# Mutating a nanobody against an NAD(P)H oxidoreductase

The target, an NAD(P)H oxidoreductase from Alphaproteobacteria: MRASNRGAMMTPKALILFAHPDEDGSSAGASLLNRIEGEPDIEVRRLYDLYPDFNVDVEVEQAAWEAADVIVLQHPFYWYSSPALLKEYLDVVLEHNWAYGTEGKALAGKSLLTVTTAASREENYRPDGYNKFPVETLLLPFEATANLCSMTYEKPVVVYDADRIELEALTAAGEGYVQTLRHLLARHAGGEGAAQ

The starting nanobody, numbered sequentially along the chain: EVKLVESGGGLVQPGGSLRLSCAASGSISSLDYVGWYRQTPGKQRDLVADITSSGNIVYGDSVKGRFTISRDNTKNTVYLQMNSLKPEDTAVYYCYGFVPFSTPYWGQGTQVTVSS

Modelled complex:
């Protein structure tokens, strides 16, 4: 019997899949990643940089998912969902009998977290608000995906008002991003590790 | 803003039990993760147990099967039932509350000492 790759001697790792088509580099999402730079045990894959033609290298991406204990889907909120490349990515990477199905155990027990940047204010994502629905409700297809793949779905993180957020608040959110990932990794390490 | 206050620590013999409580001044239903860390001298804080707002629970490997975390949202309280205590469980236990992307809330800590 093959033992889990997440045994007591392995350090848990996080994988951030950043799906943002905007290349000007000033987006809130890109700024959040600045705080991640240099963190051990966190890999960032910028999907639009890697796959501008939508030709996803499935074997490479599956290896990256297998090496991680926490998978983050970080994307802007486009048309109440994600950018197109994230959808294509999931369609081809999450294969039958790898991610799900009778023999598909590759992702079992891993965490899935969505980090979504929305241009509108939080008040607009309520039944009495302009957009009528909480963002968490609009992200339910990702929860269904995590459940099918036997992953633990973490409560989504939404960064509201992303076009108007001030630098100080964005810097604080980036620091919170690191702390969030450290906490999730601690949940996978069997209790070892520091909370700061 | 939430403030967390622990209680229930103390001195207990090996094999004994203690129940820690963590009372919150604000609503614990607003926290996505609530739980307990512990710290021994010279070491970093280790996750003992936490529970999410959806009820997902994680235990540290050294306490699994002996400790039980629970939350009571109506009393704004998180509990840690500690059974079959060992000298290795001696530590300061901190209540912890967390909303992702925000600064975590920490209690002041309560000492648990397991000694003959």
């Amino acid at each position: 019997m093959r033992a889990s790759n997440r045994g007591a001697m392995m350090t848990p790792k996080a994988l951030i899949l950043f799906a943002h088509p905007d290349e000007d580099g000033s987006s809130a999402g890109a700024s959040l990643l600045n705080r991640i730079e240099g963190e051990p045990d966190i890999e960032v894959r910028r999907l639009y940089d890697l796959y501008p033609d939508f030709n996803v290298d499935v074997e490479v991406e599956q290896a990256a998912w297998e090496a991680a204990d926490v998978i983050v889907l970080q994307h802007p909120f486009y048309w109440y969902s994600s950018p197109a490349l994230l959808k294509e990515y999931l369609d081809v990477v999450l294969e039958h009998n790898w991610a799900y199905g009778t023999e598909g155990k590759a992702l079992a027990g891993k965490s899935l977290l969505t980090v979504t940047t929305a241009a509108s204010r939080e008040e607009n994502y309520r039944p009495d608000g302009y957009n009528k629905f909480p963002v968490e409700t609009l992200l339910l297809p990702f929860e269904a995906t995590a459940n099918l793949c036997s992953m633990t779905y973490e409560k989504p993180v939404v960064v509201y008002d992303a076009d108007r957020i001030e630098l100080e608040a964005l810097t604080a959110a980036g620091e919170g991003y690191v702390q969030t990932l450290r906490h999730l990794l601690a949940r996978h390490a069997g209790g070892e590790g520091a909370a700061q | 803003e939430v403030k967390l206050v622990e209680s229930g620590g103390g001195l207990v013999q090996p094999g004994g039990s203690l129940r820690l409580s963590c009372a919150a001044s604000g609503s614990i239903s607003s926290l996505d993760y609530v739980g307990w860390y512990r710290q021994t001298p010279g070491k970093q804080r280790d996750l003992v147990a936490d529970i999410t707002s959806s009820g997902n629970i994680v235990y540290g490997d050294s306490v699994k099967g002996r400790f039980t975390i629970s939350r009571d949202n109506t009393k704004n309280t998180v509990y840690l039932q500690m059974n079959s205590l060992k000298p290795e469980d001696t530590a300061v236990y901190y209540c912890y509350g967390f909303v992702p992307f925000s600064t975590p809330y920490w209690g002041q800590g309560t000492q648990v000492t397991v000694s003959s």

All structures and binding changes here are computed by a model rather than measured.

1. Is T52N/N56S/V58L/F98L predicted to strengthen, weaken or preserve binding? It weakens it, by this estimate, so the starting design remains the reference, the best design so far. In the binder's CDR2, Asn56 hydrogen-bonds to target Arg187, which the shorter Ser56 only grazes. Leu58 rests on that arginine as valine does, and position 52 stays marginal. In CDR3, Leu98 keeps the phenylalanine's contact with target His183 but loses Thr180. Either loss could matter, though the mutations are not tested separately.

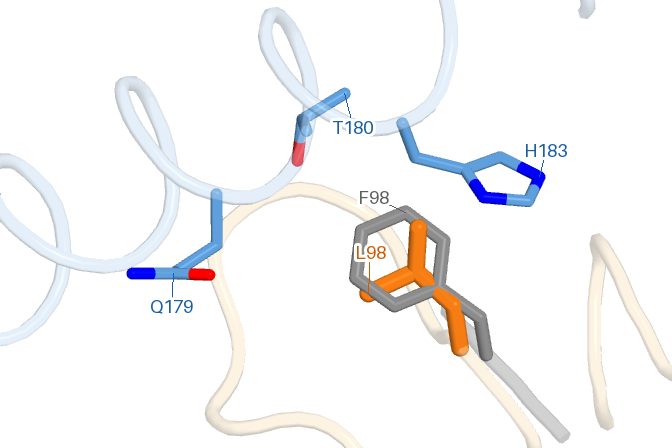
F98L near target Gln179, Thr180 and His183, with the old side chain in gray, the new one in orange and target residues in blue. The close-ups each come from a single predicted structure, whose polar contacts are dashed; the text counts only contacts that most of the models share.

2. Would D32P/D50T/T52S/N56Q tighten the binder's modelled grip? No, predicted binding is far weaker, and the model cannot place the variant reliably. In the reference, binder Asp32 forms a salt bridge with target Lys155, while binder Asp50 forms one with target Arg187 and hydrogen-bonds to His183. Proline and threonine remove both negative charges, a plausible cost against these basic partners. Ser52 and Gln56 also alter the binder's surface beside the same arginine.

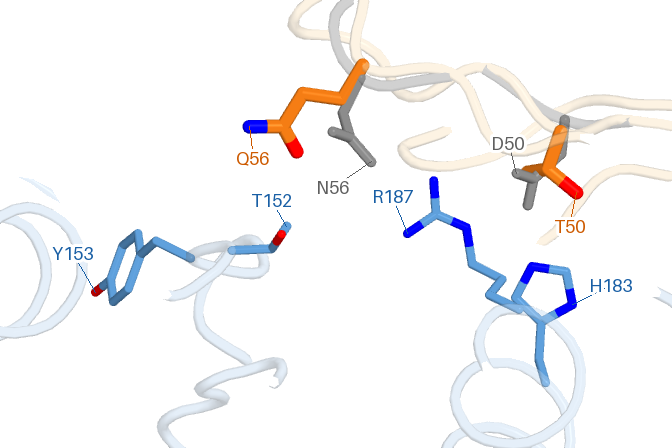
D50T/N56Q laid onto the reference pose, with target Thr152, Tyr153, His183 and Arg187.

3. What does S53R/Y96A do to predicted binding? It weakens it greatly, leaving no dependable pose. Binder Tyr96 lies against target His183 and hydrogen-bonds to it, and alanine would leave most of that space empty. Binder Ser53 has no lasting contact, but arginine adds bulk and positive charge to a loop that faces target Arg187. A cavity, repulsion or both could be responsible.

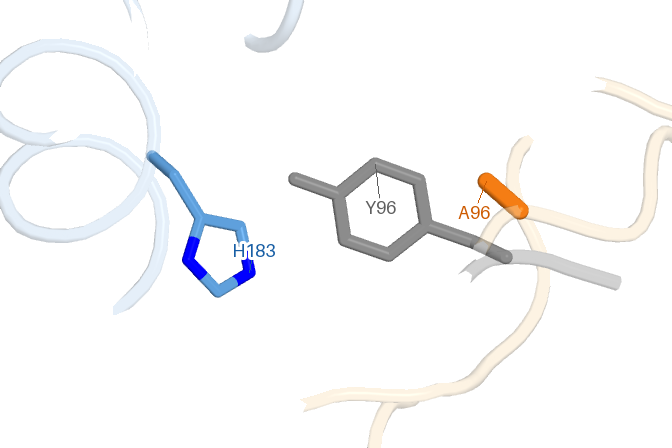
Y96A beside target His183.

4. What is your best estimate for Y33F/N56S/V58L/F98L: stronger, weaker or unchanged binding? Far weaker, by this prediction, with no trustworthy placement. Binder Tyr33 hydrogen-bonds to target Glu154 and sits against His183, Leu184 and Arg187; phenylalanine keeps the ring but lacks the hydroxyl. The other mutations also appear in the milder setback of step 1, which casts suspicion on Y33F. That step includes T52N, however, so the comparison is imperfect.

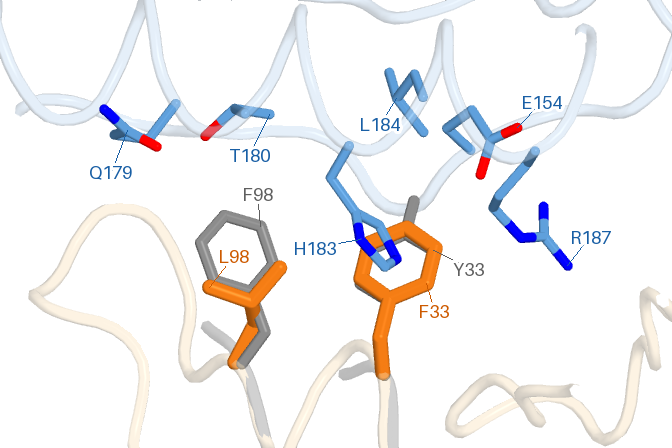
Y33F/F98L laid onto the reference pose, with target Glu154, Thr180, His183, Leu184 and Arg187.

5. Would Y96L be expected to strengthen the binder's hold? Yes, predicted binding improves, and this variant becomes the reference. Leu96 gives up the tyrosine's hydrogen bond to target His183 and only brushes that ring. Meanwhile, binder Asp50 settles against target His183 and binder Pro104 against target Gln179, while binder Phe101 loses its packing with target Gly176 and Thr180. The hydrogen bond is evidently dispensable. A medium-sized nonpolar side chain may fill the space while letting its neighbours seat better.

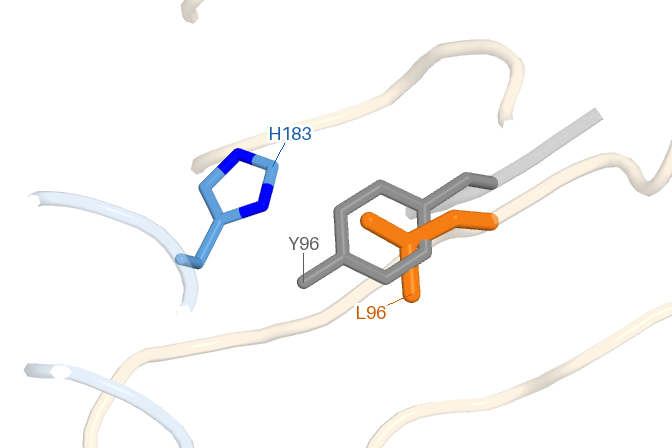
Y96L beside target His183.

6. What does Y33R do to computed binding? It weakens it sharply, and no reliable complex emerges. The binder's tyrosine lies on target His183, Leu184 and Arg187. An arginine could in principle pair with target Glu154, but it also brings a positive charge onto a partly nonpolar patch next to Arg187. That mismatch is a likely reason for the loss.

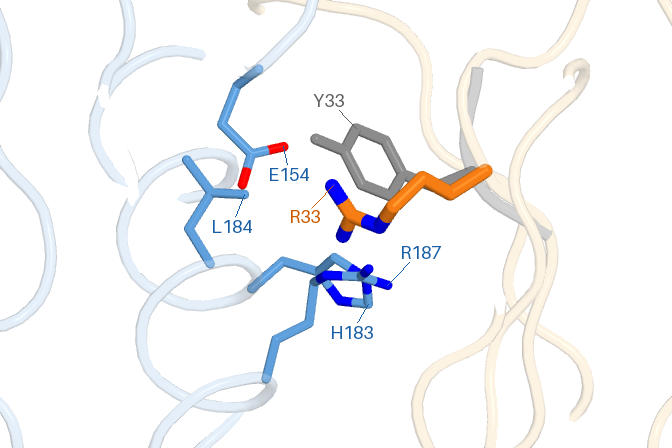
Y33R laid onto the reference pose, with target Glu154, His183, Leu184 and Arg187.

7. Should we expect Y33F/D50E/N56G/L96H to strengthen, weaken or preserve binding? It weakens it greatly, by this estimate, and the pose becomes uncertain. Binder Glu50 keeps the charge that pairs with target Arg187 but carries it one carbon farther out. Gly56 has no side chain to bond with that arginine, Phe33 has no hydroxyl for target Glu154, and His96 puts a polar ring near target His183. Keeping the charge at binder position 50 is not enough in this combination.

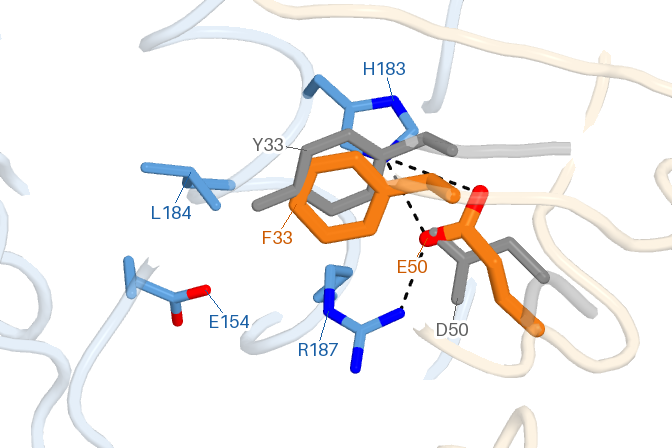
Y33F/D50E with target Glu154, His183, Leu184 and Arg187.

8. Would D50L improve the predicted grip? No, the modelled grip is far weaker, with no settled pose. Binder Asp50 touches both target His183 and Arg187, with a hydrogen bond to the first and a salt bridge to the second. Leucine has a similar branched shape but can make neither bond. Because this mutation stands alone, it is good evidence that the site needs the aspartate's polar chemistry.

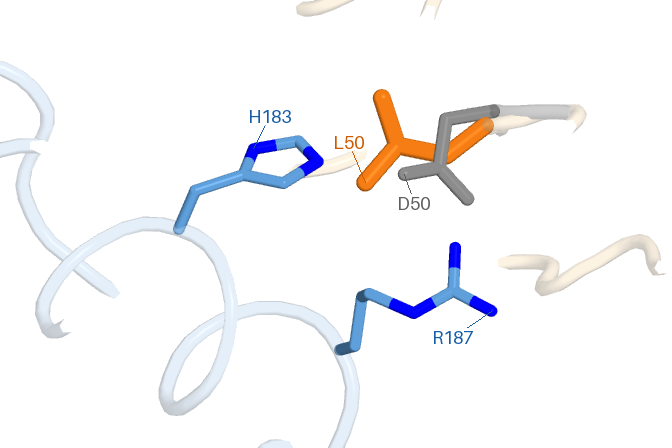
D50L laid onto the reference pose, with target His183 and Arg187.

9. What happens to modelled binding with D50Q/N56Y? It falls steeply, and the binder cannot be placed with confidence. Gln50 could still form hydrogen bonds, but it has no charge to pair with target Arg187. Tyr56 puts a large ring where a small amide bonds to the same arginine. The lost salt bridge fits steps 2 and 8, although crowding may contribute.

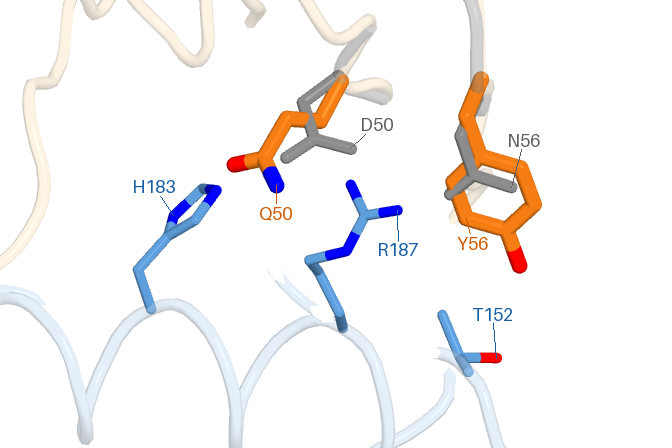
D50Q/N56Y laid onto the reference pose, with target Thr152, His183 and Arg187.

10. By your estimate, does Y33Q/L96K/F101P/S102G strengthen, weaken or preserve binding? It is predicted to weaken it severely, with no credible pose. Binder Phe101 sits among target Leu32, Val115, Val157, Val159, Ala173 and Tyr177, and its backbone hydrogen-bonds to target Thr180. Proline removes the aromatic ring and constrains that backbone, while Gly102 loosens the loop beside it. Gln33 loses another ring, and Lys96 brings a charge near target His183. Any of these could contribute.

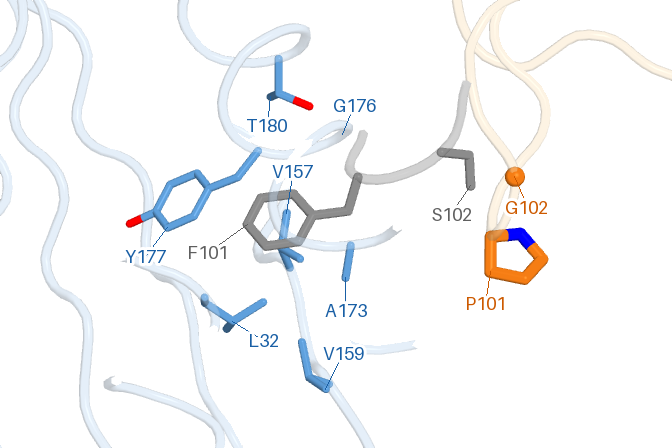
F101P/S102G laid onto the reference pose, with target Leu32, Val157, Val159, Ala173, Tyr177 and Thr180.

11. Would V58F/P104M give a firmer hold in the model? Yes, predicted binding strengthens, and both mutations enter the reference. Binder Val58 touches only target Arg187, whereas Phe58 also reaches Gly190 and Gly191 in the loop beyond the helix. Glycines leave their backbone exposed, which suits a flat ring. Binder Met104 meets target Gln179 as proline does, and binder Phe101 trades target Val159 and Ala173 for Thr180. The wider reach of Phe58 is a plausible source of the gain, but it is not isolated.

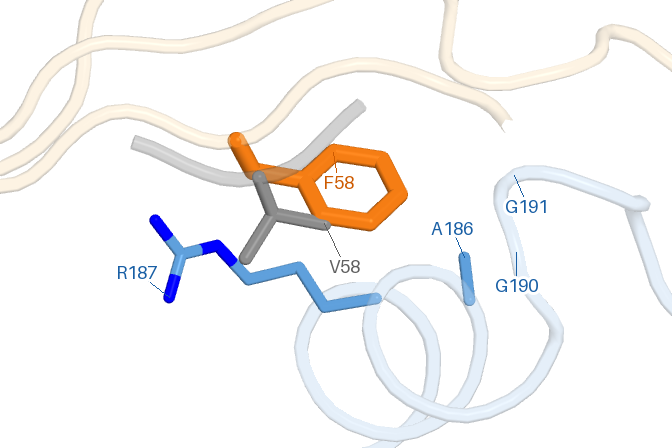
V58F with target Ala186, Arg187, Gly190 and Gly191.

12. What does Y33F/N56S/F58N/F98L do to expected binding? It weakens it greatly, and the model finds no dependable arrangement. Binder Asn58 gives up the ring that covers target Arg187, Gly190 and Gly191. The rest repeat mutations from step 4, altering the binder's partners for target Glu154, Arg187 and His183 all at once, so the cost cannot be assigned to one position.

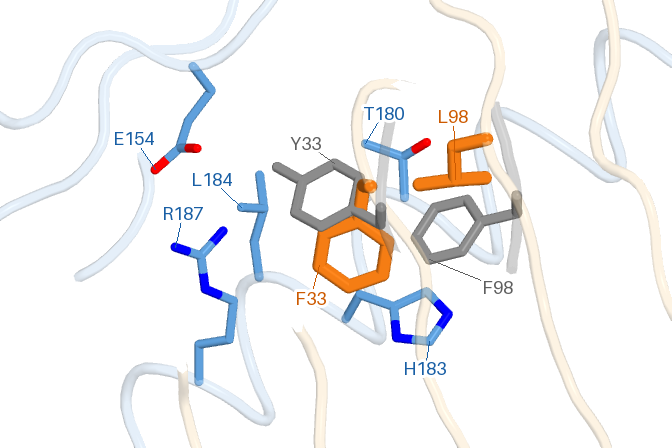
Y33F/F98L with target Glu154, Thr180, His183, Leu184 and Arg187.

13. Is Y33I likely to strengthen, weaken or preserve binding? It roughly preserves it, by this estimate, and the reference keeps Tyr33. Binder Ile33 still rests on target His183 but cannot hydrogen-bond to Glu154. Binder Asp32 loses its salt bridge to target Lys155 and binder Asn56 its bond to target Arg187, while binder Asp50 regains packing against target His183. The lost bonds therefore seem negotiable, and nonpolar contact may be what position 33 chiefly supplies. The contacts do not explain why the combinations containing Y33F fare so much worse.

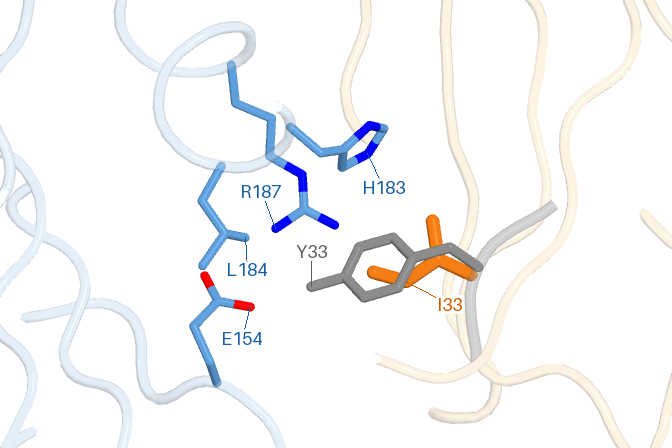
Y33I with target Glu154, His183, Leu184 and Arg187.

14. Would P100L/F101G/S102T/M104A strengthen the computed grip? Yes, predicted binding improves, and this variant becomes the reference. Binder Leu100 keeps the proline's contact with target Thr180 and exchanges Val157 for Glu154 and Lys155. Gly101 loses all the phenylalanine's packing, including target Val115, Val157 and Tyr177, yet retains the backbone hydrogen bond to Thr180. Binder Thr102 skims the surface, Ala104 stays on target Gln179, and binder Thr103 now meets target Glu175. Removing a proline and adding a glycine may let CDR3 lie more comfortably, though no single mutation can take the credit.

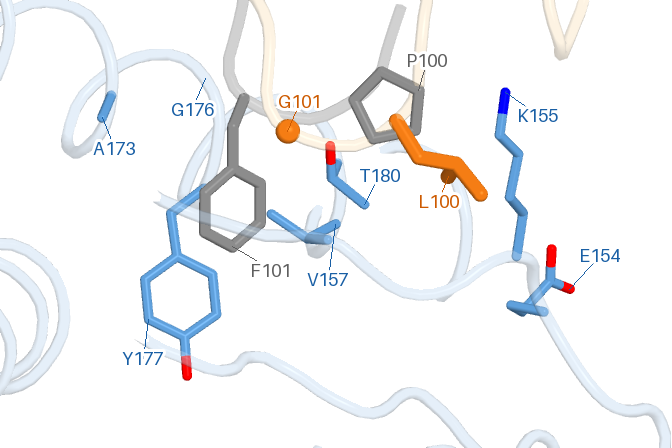
P100L/F101G with target Glu154, Lys155, Val157, Tyr177 and Thr180.

15. What does T102Y do to predicted binding? Nothing notable; it holds about steady, and the reference keeps Thr102. Threonine and tyrosine both make only glancing contact with target Gly176, Gln179 and Thr180. This binder position probably lies at the rim, where a larger side chain finds little extra to hold.

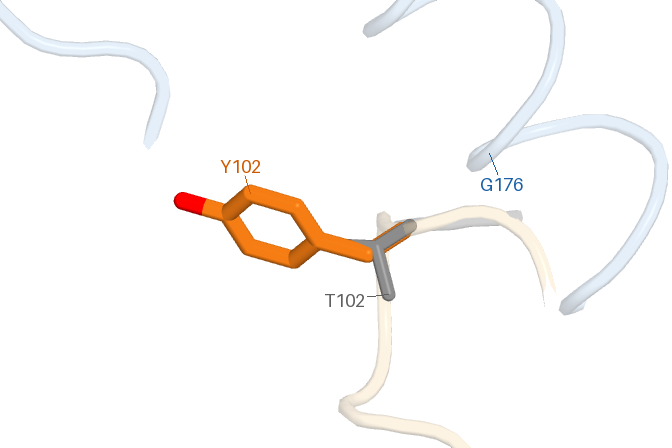
T102Y beside target Gly176.

16. Would you estimate that N56E/G101Q strengthens, weakens or preserves binding? It weakens it greatly, by this prediction, and no reliable pose remains. Binder Glu56 might seem a natural partner for target Arg187, but it is longer than asparagine and adds a second acid near binder Asp50. Gln101 may disturb the loop shape that presents the backbone to target Thr180. Size alone is a doubtful explanation, since phenylalanine fits there in the earlier loop, and the cause stays unresolved.

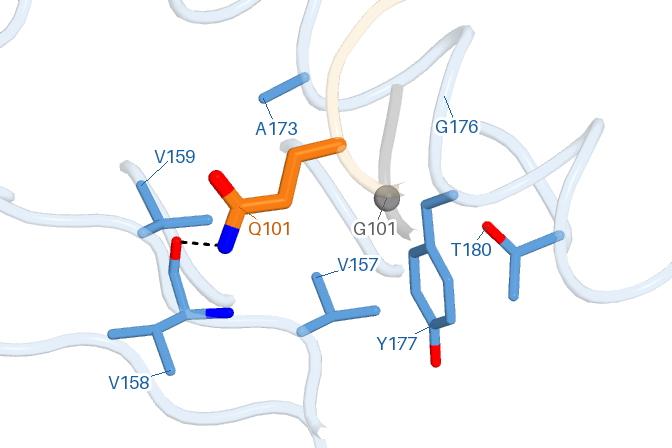
G101Q with target Val157, Val159, Ala173, Gly176, Tyr177 and Thr180.

The best design is the reference from step 14, which carries V58F/Y96L/P100L/F101G/S102T/P104A and is predicted to bind far better than the start: EVKLVESGGGLVQPGGSLRLSCAASGSISSLDYVGWYRQTPGKQRDLVADITSSGNIFYGDSVKGRFTISRDNTKNTVYLQMNSLKPEDTAVYYCLGFVLGTTAYWGQGTQVTVSS

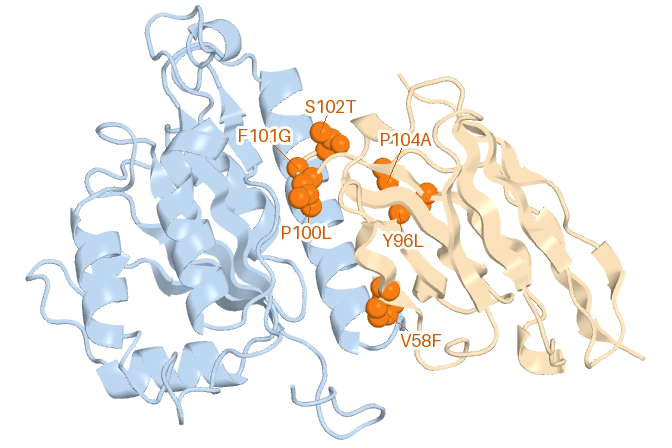
The final complex, with the target in pale blue, the binder in pale orange and side chains that differ from the start as orange spheres.

The predictions favor a binder built around the target's helical His183 and Arg187. Binder Asp50 engages both, supported by Leu47, by Tyr37 and Phe98 on the histidine, and by Asn56 on the arginine. Binder position 33 accepts tyrosine or isoleucine, and position 96 does better with leucine than tyrosine. On one flank, the favored design lays an aromatic ring at 58 over target Gly190 and Gly191, whose backbones bond to binder Asp61 and Leu47. On the other, it combines Leu100 and Gly101 with a backbone hydrogen bond to target Thr180, while binder position 102 takes threonine or tyrosine about equally.

The predictions argue most directly against leucine at binder position 50 and arginine at 33. Every combination that replaces Asp50, Asn56 or Phe98 also fares worse, so these are best kept, although the individual shares of Asn56 and Phe98 remain unknown.